Designing a minibinder for a Rosaceae pentatricopeptide repeat protein

How does a small protein hold a helical surface where greasy isoleucines and methionines lie among polar amides and charges? Covering hydrocarbon is generally favorable, but a polar group stripped of water needs a new partner. This is the problem posed by our target, a pentatricopeptide repeat superfamily protein from Rosaceae.

Target sequence: MEGKKLDVNIVIYTILIEGLCIAGKIESARVLFRGLSSKGLQPNARTYNIMIKGLCIGGLTCEAEKLLTEMEEKVCSPDGYSYNIIIQGFINNNETDRAMELIQQMVERGSLRMHQLQN

The starting binder, with 94 residues, faces the site with its strands: SVYIYYFAFQIDEDEEDDPVDVSRRLVAEFLPDLADYIDRVVPFRRKDAGGVGRYVIVALRVPPSVERPEPFRFVDENGNEYVLAPASTVDDEQ

In silico complex, binder last:
Amino acid sequence: MEGKKLDVNIVIYTILIEGLCIAGKIESARVLFRGLSSKGLQPNARTYNIMIKGLCIGGLTCEAEKLLTEMEEKVCSPDGYSYNIIIQGFINNNETDRAMELIQQMVERGSLRMHQLQN
Amino acid sequence: SVYIYYFAFQIDEDEEDDPVDVSRRLVAEFLPDLADYIDRVVPFRRKDAGGVGRYVIVALRVPPSVERPEPFRFVDENGNEYVLAPASTVDDEQ
């Protein structure tokens, strides 16, 4: 295991987490994500978004939603990208009731703004 | 890159038209500049206080070059207000 490191280490671990998610190894990605704090590393917004997307792909939509809440508490308010990842996740997992509820929550907050994310 | 927007609505139980056609008419009437950008129409049934209702989620895939007001919203003929949720970006490469 690499030792505790600076901001470069969170970038490296974010890439590793993404790679595990793409490879379909969602549980390994979860373990690595949850281990960041014990390594003295703070996940950033990108780290959260990558993990949330992986959880949705893995069908772990309840955990993805909890992680969205955690992101708001520990890092920053989730943006439209984060919410739309989860909405797509709910739809693709045939949980359309939950997708509708989340859409309604976004409407009620009135705080969600258009967010442009570029590749 | 593009934006995907979502909104949802209820269809009357006696509606005879396909939910896709209903959605196209709704967008054409209230969001005419976006009529060409419907990406998904997801009909489903949902339990509510009165039983099982008919609902639709609509996803719009809108290029950033299309002018959109903020907040992105419309109002139907009954005065109900809909606010479109901000989209996730779907890159051209995808």
């Amino acid at each position: 295991m690499e030792g505790k490191k600076l901001d470069v280490n969170i970038v490296i671990y974010t890439i590793l987490i993404e790679g595990l998610c793409i490879a379909g190894k969602i549980e390994s990605a979860r373990v690595l994500f949850r281990g960041l704090s014990s390594k003295g590393l703070q996940p950033n917004a990108r780290t959260y978004n990558i993990m949330i997307k992986g959880l949705c792909i893995g069908g772990l939509t309840c955990e993805a939603e909890k992680l969205l809440t955690e992101m708001e508490e520990k890092v920053c308010s989730p943006d439209g990208y984060s919410y739309n990842i989860i909405i797509q996740g709910f739809i693709n997992n045939n949980e359309t009731d939950r997708a509708m509820e989340l859409i309604q929550q976004m409407v009620e907050r009135g705080s969600l703004r258009m967010h442009q994310l570029q590749n | 890159s593009v934006y995907i927007y979502y909104f949802a609505f209820q269809i009357d139980e006696d509606e005879e038209d396909d939910p896709v056609d209903v959605s196209r008419r709704l967008v054409a009437e209230f969001l005419p500049d976006l009529a060409d950008y419907i990406d998904r129409v997801v009909p489903f049934r949902r339990k509510d206080a009165g039983g099982v209702g008919r609902y639709v989620i609509v996803a719009l895939r809108v290029p950033p070059s299309v002018e959109r007001p903020e907040p992105f919203r419309f109002v139907d003929e009954n005065g109900n207000e809909y606010v479109l949720a901000p989209a996730s970006t779907v890159d051209d490469e995808q």

Every structure here is computed, and every verdict on binding comes from prediction rather than measurement. Each candidate mutates the current lead, the best binder so far.

Q: Is the tyrosine 6 to methionine candidate predicted to bind less well than the starting design?

A: Yes, far less well. On the binder's first strand, Tyr6 rests against target Asn84, Ile87 and Ile103. With methionine, no reliable binding arrangement emerges, suggesting that a flexible hydrophobic chain cannot replace the ring. We discard it.

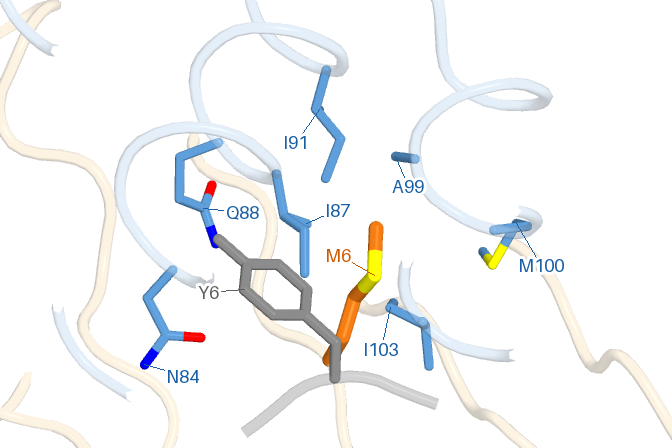
Tyrosine 6 to methionine near target Asn84, Ile87 and Ile103, with the old side chain gray, the new one orange and target residues blue. These views use one predicted model apiece and draw its polar contacts as dashes; the description keeps to bonds found in a majority of the models.

Q: Does tyrosine 6 to aspartate leave predicted binding better or worse?

A: Much worse, and again the binder's placement is uncertain. Aspartate is short and charged, probably a poor cover for the target's isoleucines. Tyr6 stays.

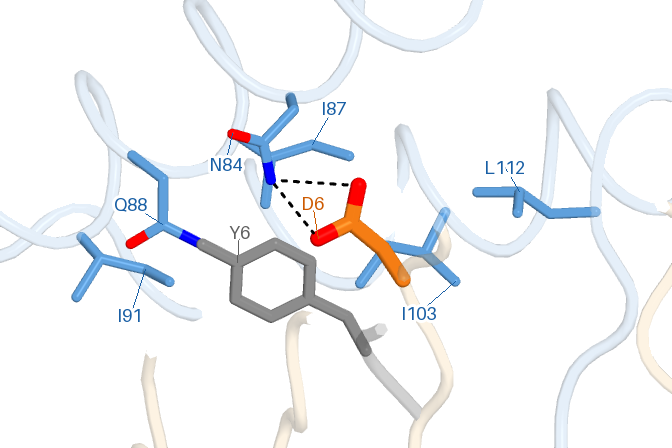
Tyrosine 6 to aspartate near target Asn84, Ile87 and Ile103.

Q: With threonine 89 to valine and glutamate 93 to leucine, do we expect a stronger binder?

A: Yes, far stronger. Position 89 only grazes target Tyr81 before and after, and loop position 93 has no lasting contact either way. The binder shifts, however: its Glu81 gains a hydrogen bond to target Gln104, and its Pro86 meets target Met106 and Val107. The repositioning may explain the gain, though neither mutation can be credited separately. Both enter the new lead.

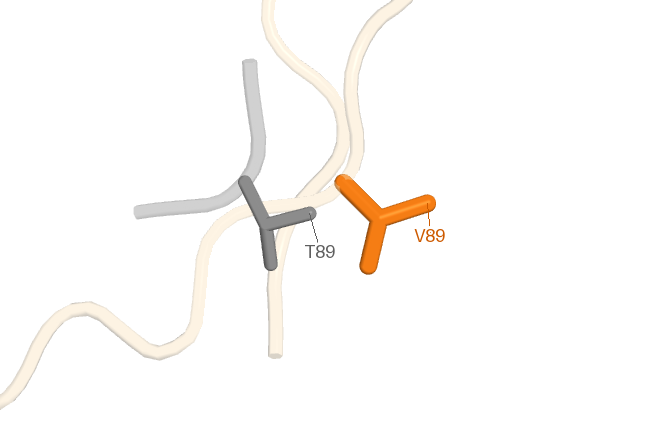
Threonine 89 to valine, with the old binder laid onto the new pose and no target residue close enough to draw.

Q: Do tyrosine 6 to serine and alanine 85 to phenylalanine weaken predicted binding?

A: Yes, greatly, leaving no dependable model of the complex. In the lead, Tyr6 also hydrogen-bonds to target Asn84, while Ala85 sits against target Met106. Serine keeps a hydroxyl without the ring's reach, and phenylalanine may crowd its neighbors. Either could be responsible, and both are dropped.

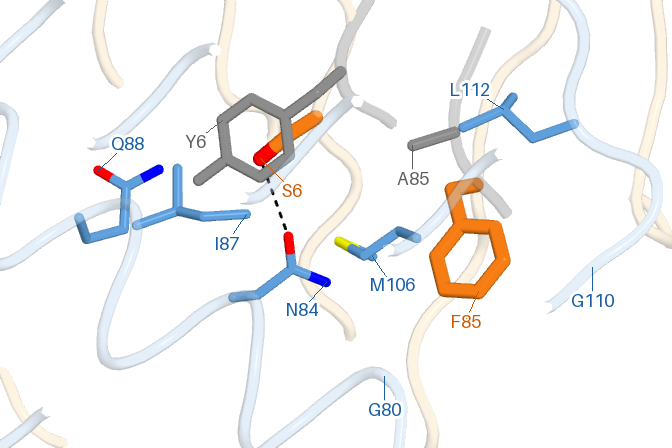
Tyrosine 6 to serine and alanine 85 to phenylalanine near target Asn84, Ile87 and Met106.

Q: Is binding computed to be better or worse with arginine 40 to asparagine and phenylalanine 44 to isoleucine?

A: Far worse, with no trustworthy placement. On the binder's second strand, Arg40 hydrogen-bonds to target Asn92, and Phe44 covers target Thr96 and Met100. Both replacements are shorter and may fail to reach. We keep neither.

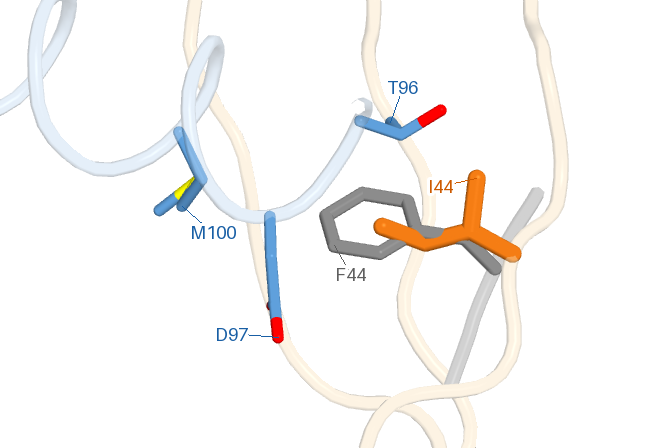
Phenylalanine 44 to isoleucine near target Thr96, Asp97 and Met100, with the candidate laid onto the earlier pose.

Q: Does phenylalanine 72 to aspartate make a stronger binder in the model?

A: No, a weaker one. Both residues merely brush target Val107. Binder Phe44 gains contact with target Asp97, but binder Glu81 loses its hydrogen bond to target Gln104. A charge on the fourth strand may disturb the binder's own packing. Phe72 stays.

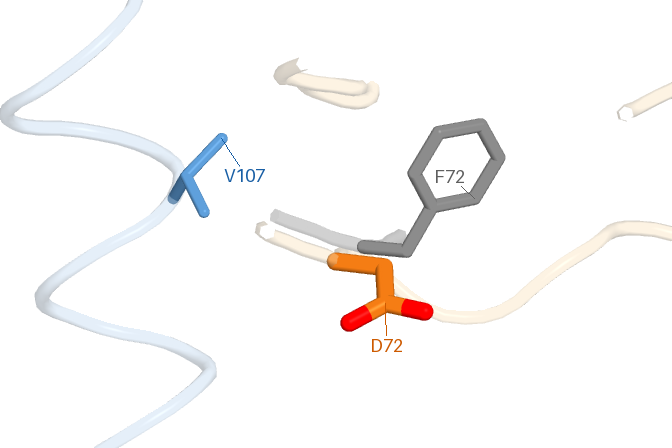
Phenylalanine 72 to aspartate near target Val107.

Q: Should we expect valine 83 to tryptophan to bind less well than the current lead?

A: No, it is predicted to bind better. From the fifth strand, valine touches target Val107, whereas tryptophan spans Met100, Gln104 and Val107. That broader cover apparently outweighs losing binder Glu81's hydrogen bond and binder Pro86's contact with target Val107. Trp83 joins the lead.

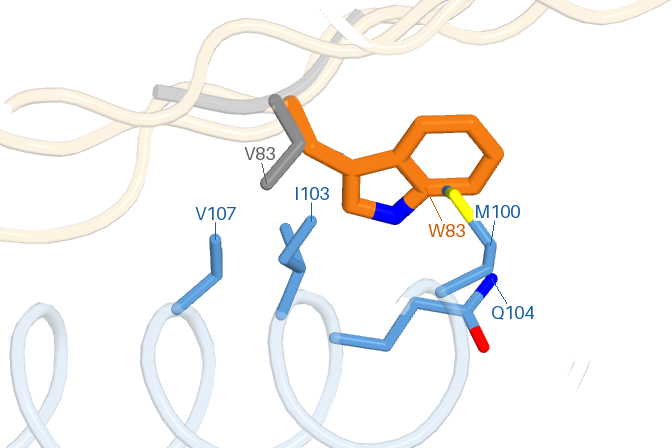
Valine 83 to tryptophan near target Met100, Gln104 and Val107.

Q: Does tryptophan 83 to isoleucine leave predicted binding better or worse?

A: Neither; it looks about equal. Isoleucine gives up target Met100 but keeps Gln104 and Val107, and binder Pro86 regains its contact with Val107. An aromatic ring therefore seems optional here. With no clear gain, we retain Trp83.

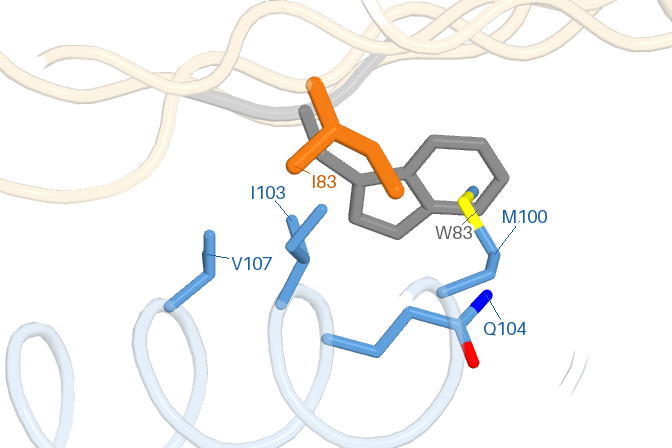
Tryptophan 83 to isoleucine near target Met100, Gln104 and Val107.

Q: Do proline 71 to alanine and alanine 87 to leucine give a stronger predicted binder?

A: Yes, stronger. Loop position 71 loses only glancing contacts. Ala87 had no lasting partner, but Leu87 nestles against target Gly80, Tyr83, Asn84 and Met106, and binder Val89 settles onto target Tyr81. Binder Ala85 and Pro86 leave target Met106, and binder Ser88 loses a hydrogen bond to the target's Gly80 backbone. Leucine filling space is a plausible explanation, although it is not tested alone. Both mutations carry forward.

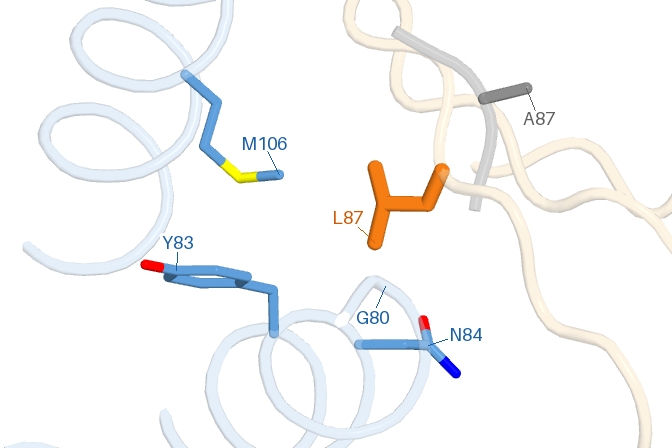
Alanine 87 to leucine near target Gly80, Tyr83, Asn84 and Met106.

Q: Is the candidate with tyrosine 6 to glutamate and alanine 8 to glycine expected to bind less well?

A: Yes, by a wide margin, and its position is unresolved. In this lead, Tyr6 hydrogen-bonds to target Asn84 and Gln88, and Ala8 touches target Met100. Glutamate would bring charge to the target's isoleucines, while glycine removes a methyl group and may loosen the strand. Both are dropped.

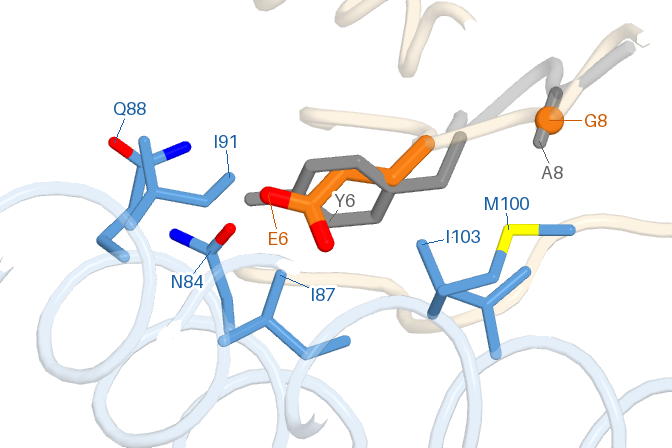
Tyrosine 6 to glutamate and alanine 8 to glycine near target Asn84, Ile87 and Met100, with the candidate laid onto the earlier pose.

Q: Do arginine 40 to phenylalanine and serine 88 to histidine improve or worsen computed binding?

A: Neither; it is about the same. Arg40's hydrogen bonds to target Gln88 and Asn92 give way to faint contact with Gln88 and Ile91. Binder position 88 skims target Gly80 and Tyr81 either way. The contacts do not explain the tie, and the lead stands.

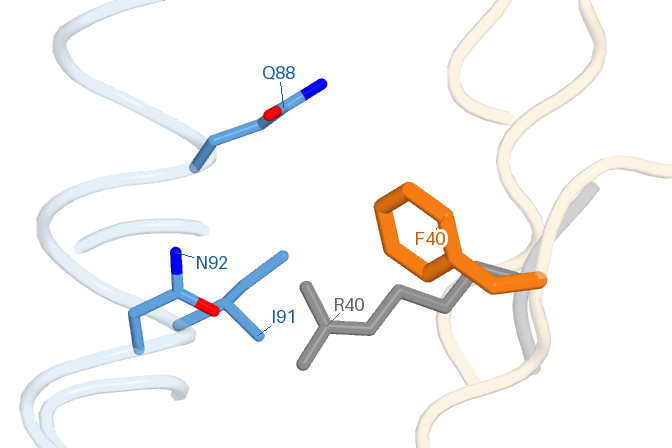
Arginine 40 to phenylalanine near target Gln88, Ile91 and Asn92.

Q: Is aspartate 92 to glutamate predicted to make a stronger binder?

A: No, an equivalent one. Loop residue Asp92 leans on target Tyr81, whereas the longer glutamate finds no consistent partner. That contact seems to matter little. Asp92 remains.

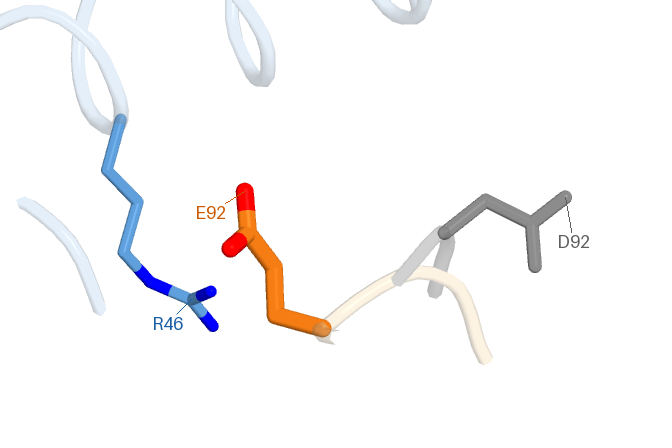
Aspartate 92 to glutamate near target Arg46, with the old binder laid onto the new pose.

Q: Do phenylalanine 44 to histidine and arginine 73 to methionine reduce predicted binding?

A: Yes, sharply, and no convincing complex forms in the model. Phe44 covers target Thr96 and Met100, while Arg73 hardly reaches target Val107. The smaller, more polar histidine may suit that patch poorly, but methionine's part cannot be separated. We discard both.

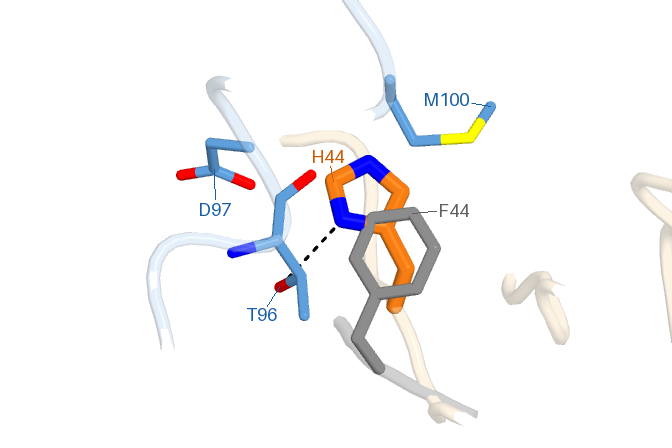
Phenylalanine 44 to histidine near target Thr96, Asp97 and Met100.

Q: Is modelled binding better or worse with isoleucine 4 to methionine?

A: Neither, as it looks much the same. Both side chains lie against target Asn84 from the first strand, so the exact hydrophobic shape seems unimportant. Ile4 stays.

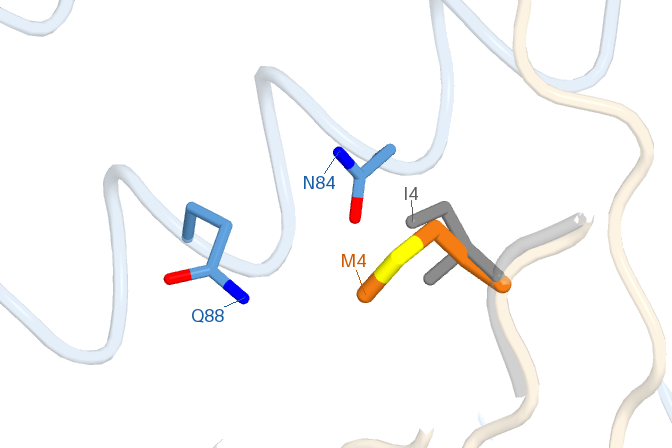
Isoleucine 4 to methionine near target Asn84 and Gln88.

Q: With tryptophan 83 to valine and serine 88 to alanine, is the binder expected to be stronger?

A: No, far weaker. The binder shifts, and position 83 leaves target Met100, Gln104 and Val107 to graze Met114 and Leu117. Ala88 loses serine's faint contacts, binder Leu87 leaves target Gly80 and Tyr83, and binder Val89 leaves target Tyr81. Valine may be too small, consistent with tryptophan's earlier advantage, though alanine could contribute. Neither is kept.

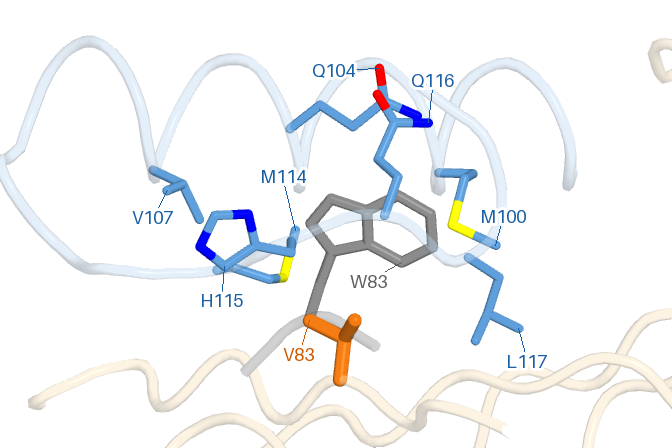
Tryptophan 83 to valine near target Met100, Gln104, Val107 and Met114.

Q: Are tyrosine 6 to lysine and glutamate 70 to aspartate predicted to weaken binding?

A: Yes, severely, with no reliable placement. Loop residue Glu70 only brushes target Met114, so suspicion falls on losing Tyr6, whose packing and hydrogen bonds a flexible, charged lysine is unlikely to reproduce. The lead is unchanged.

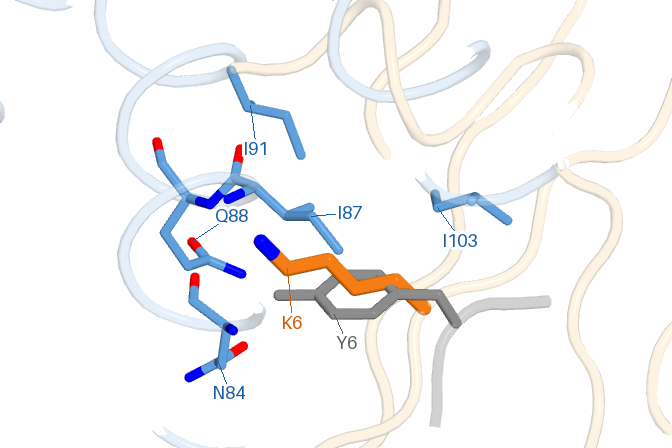
Tyrosine 6 to lysine near target Asn84, Ile87 and Gln88, with the candidate laid onto the earlier pose.

Q: Does arginine 40 to phenylalanine, on its own, leave predicted binding better or worse?

A: Worse. Phenylalanine cannot form Arg40's hydrogen bonds to target Gln88 and Asn92, and only skims Gln88 and Ile91. Binder Tyr6 also loses its bond to target Gln88, and binder Arg46 its packing and salt bridge with target Asp97. The earlier tie suggests that His88 compensates, though its contacts do not show how. Arg40 stays.

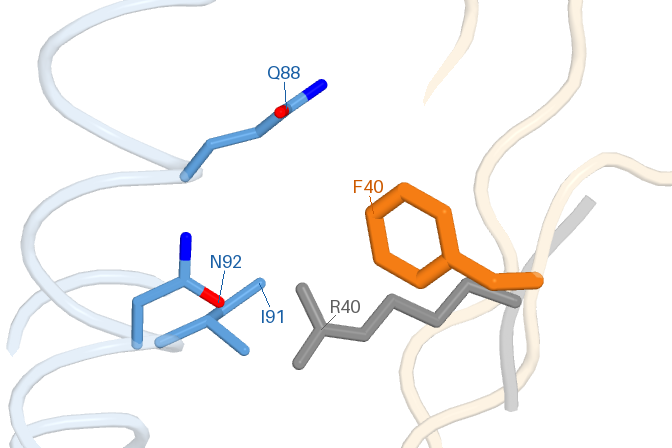
Arginine 40 to phenylalanine near target Gln88, Ile91 and Asn92.

The best design overall carries threonine 89 to valine, glutamate 93 to leucine, valine 83 to tryptophan, proline 71 to alanine and alanine 87 to leucine. Its interface is modelled with confidence, and it is predicted to bind far better than the start.

Final sequence: SVYIYYFAFQIDEDEEDDPVDVSRRLVAEFLPDLADYIDRVVPFRRKDAGGVGRYVIVALRVPPSVERPEAFRFVDENGNEYWLAPLSVVDDLQ

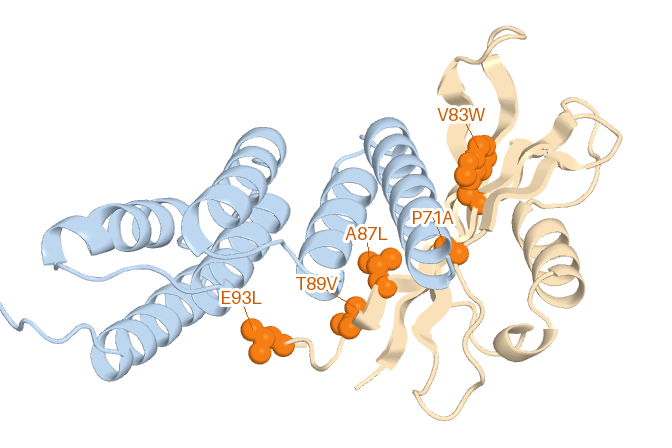
The whole final complex, with the target pale blue, the binder pale orange and side chains that differ from the start as orange spheres.

So what does this target want? The predictions favor tyrosine at binder position 6, its ring against target Ile87 and Ile103 and its hydroxyl toward Asn84 and Gln88. At 40 they favor arginine, reaching target Gln88 and Asn92. At 83 they favor a substantial hydrophobic residue, tryptophan or isoleucine, over target Gln104 and Val107.

Evidence from paired mutations also supports Phe44 over target Thr96 and Met100, Leu87 beside target Tyr83 and Met106, and Val89 together with Leu93. Binder Val42, Arg46 and Ile57 add packing and a salt bridge but remain untested, while positions 4 and 92 tolerate conservative swaps. The predictions argue against replacing Tyr6, shrinking 83 to valine, putting aspartate at 72, or removing Arg40's hydrogen bonds without compensation.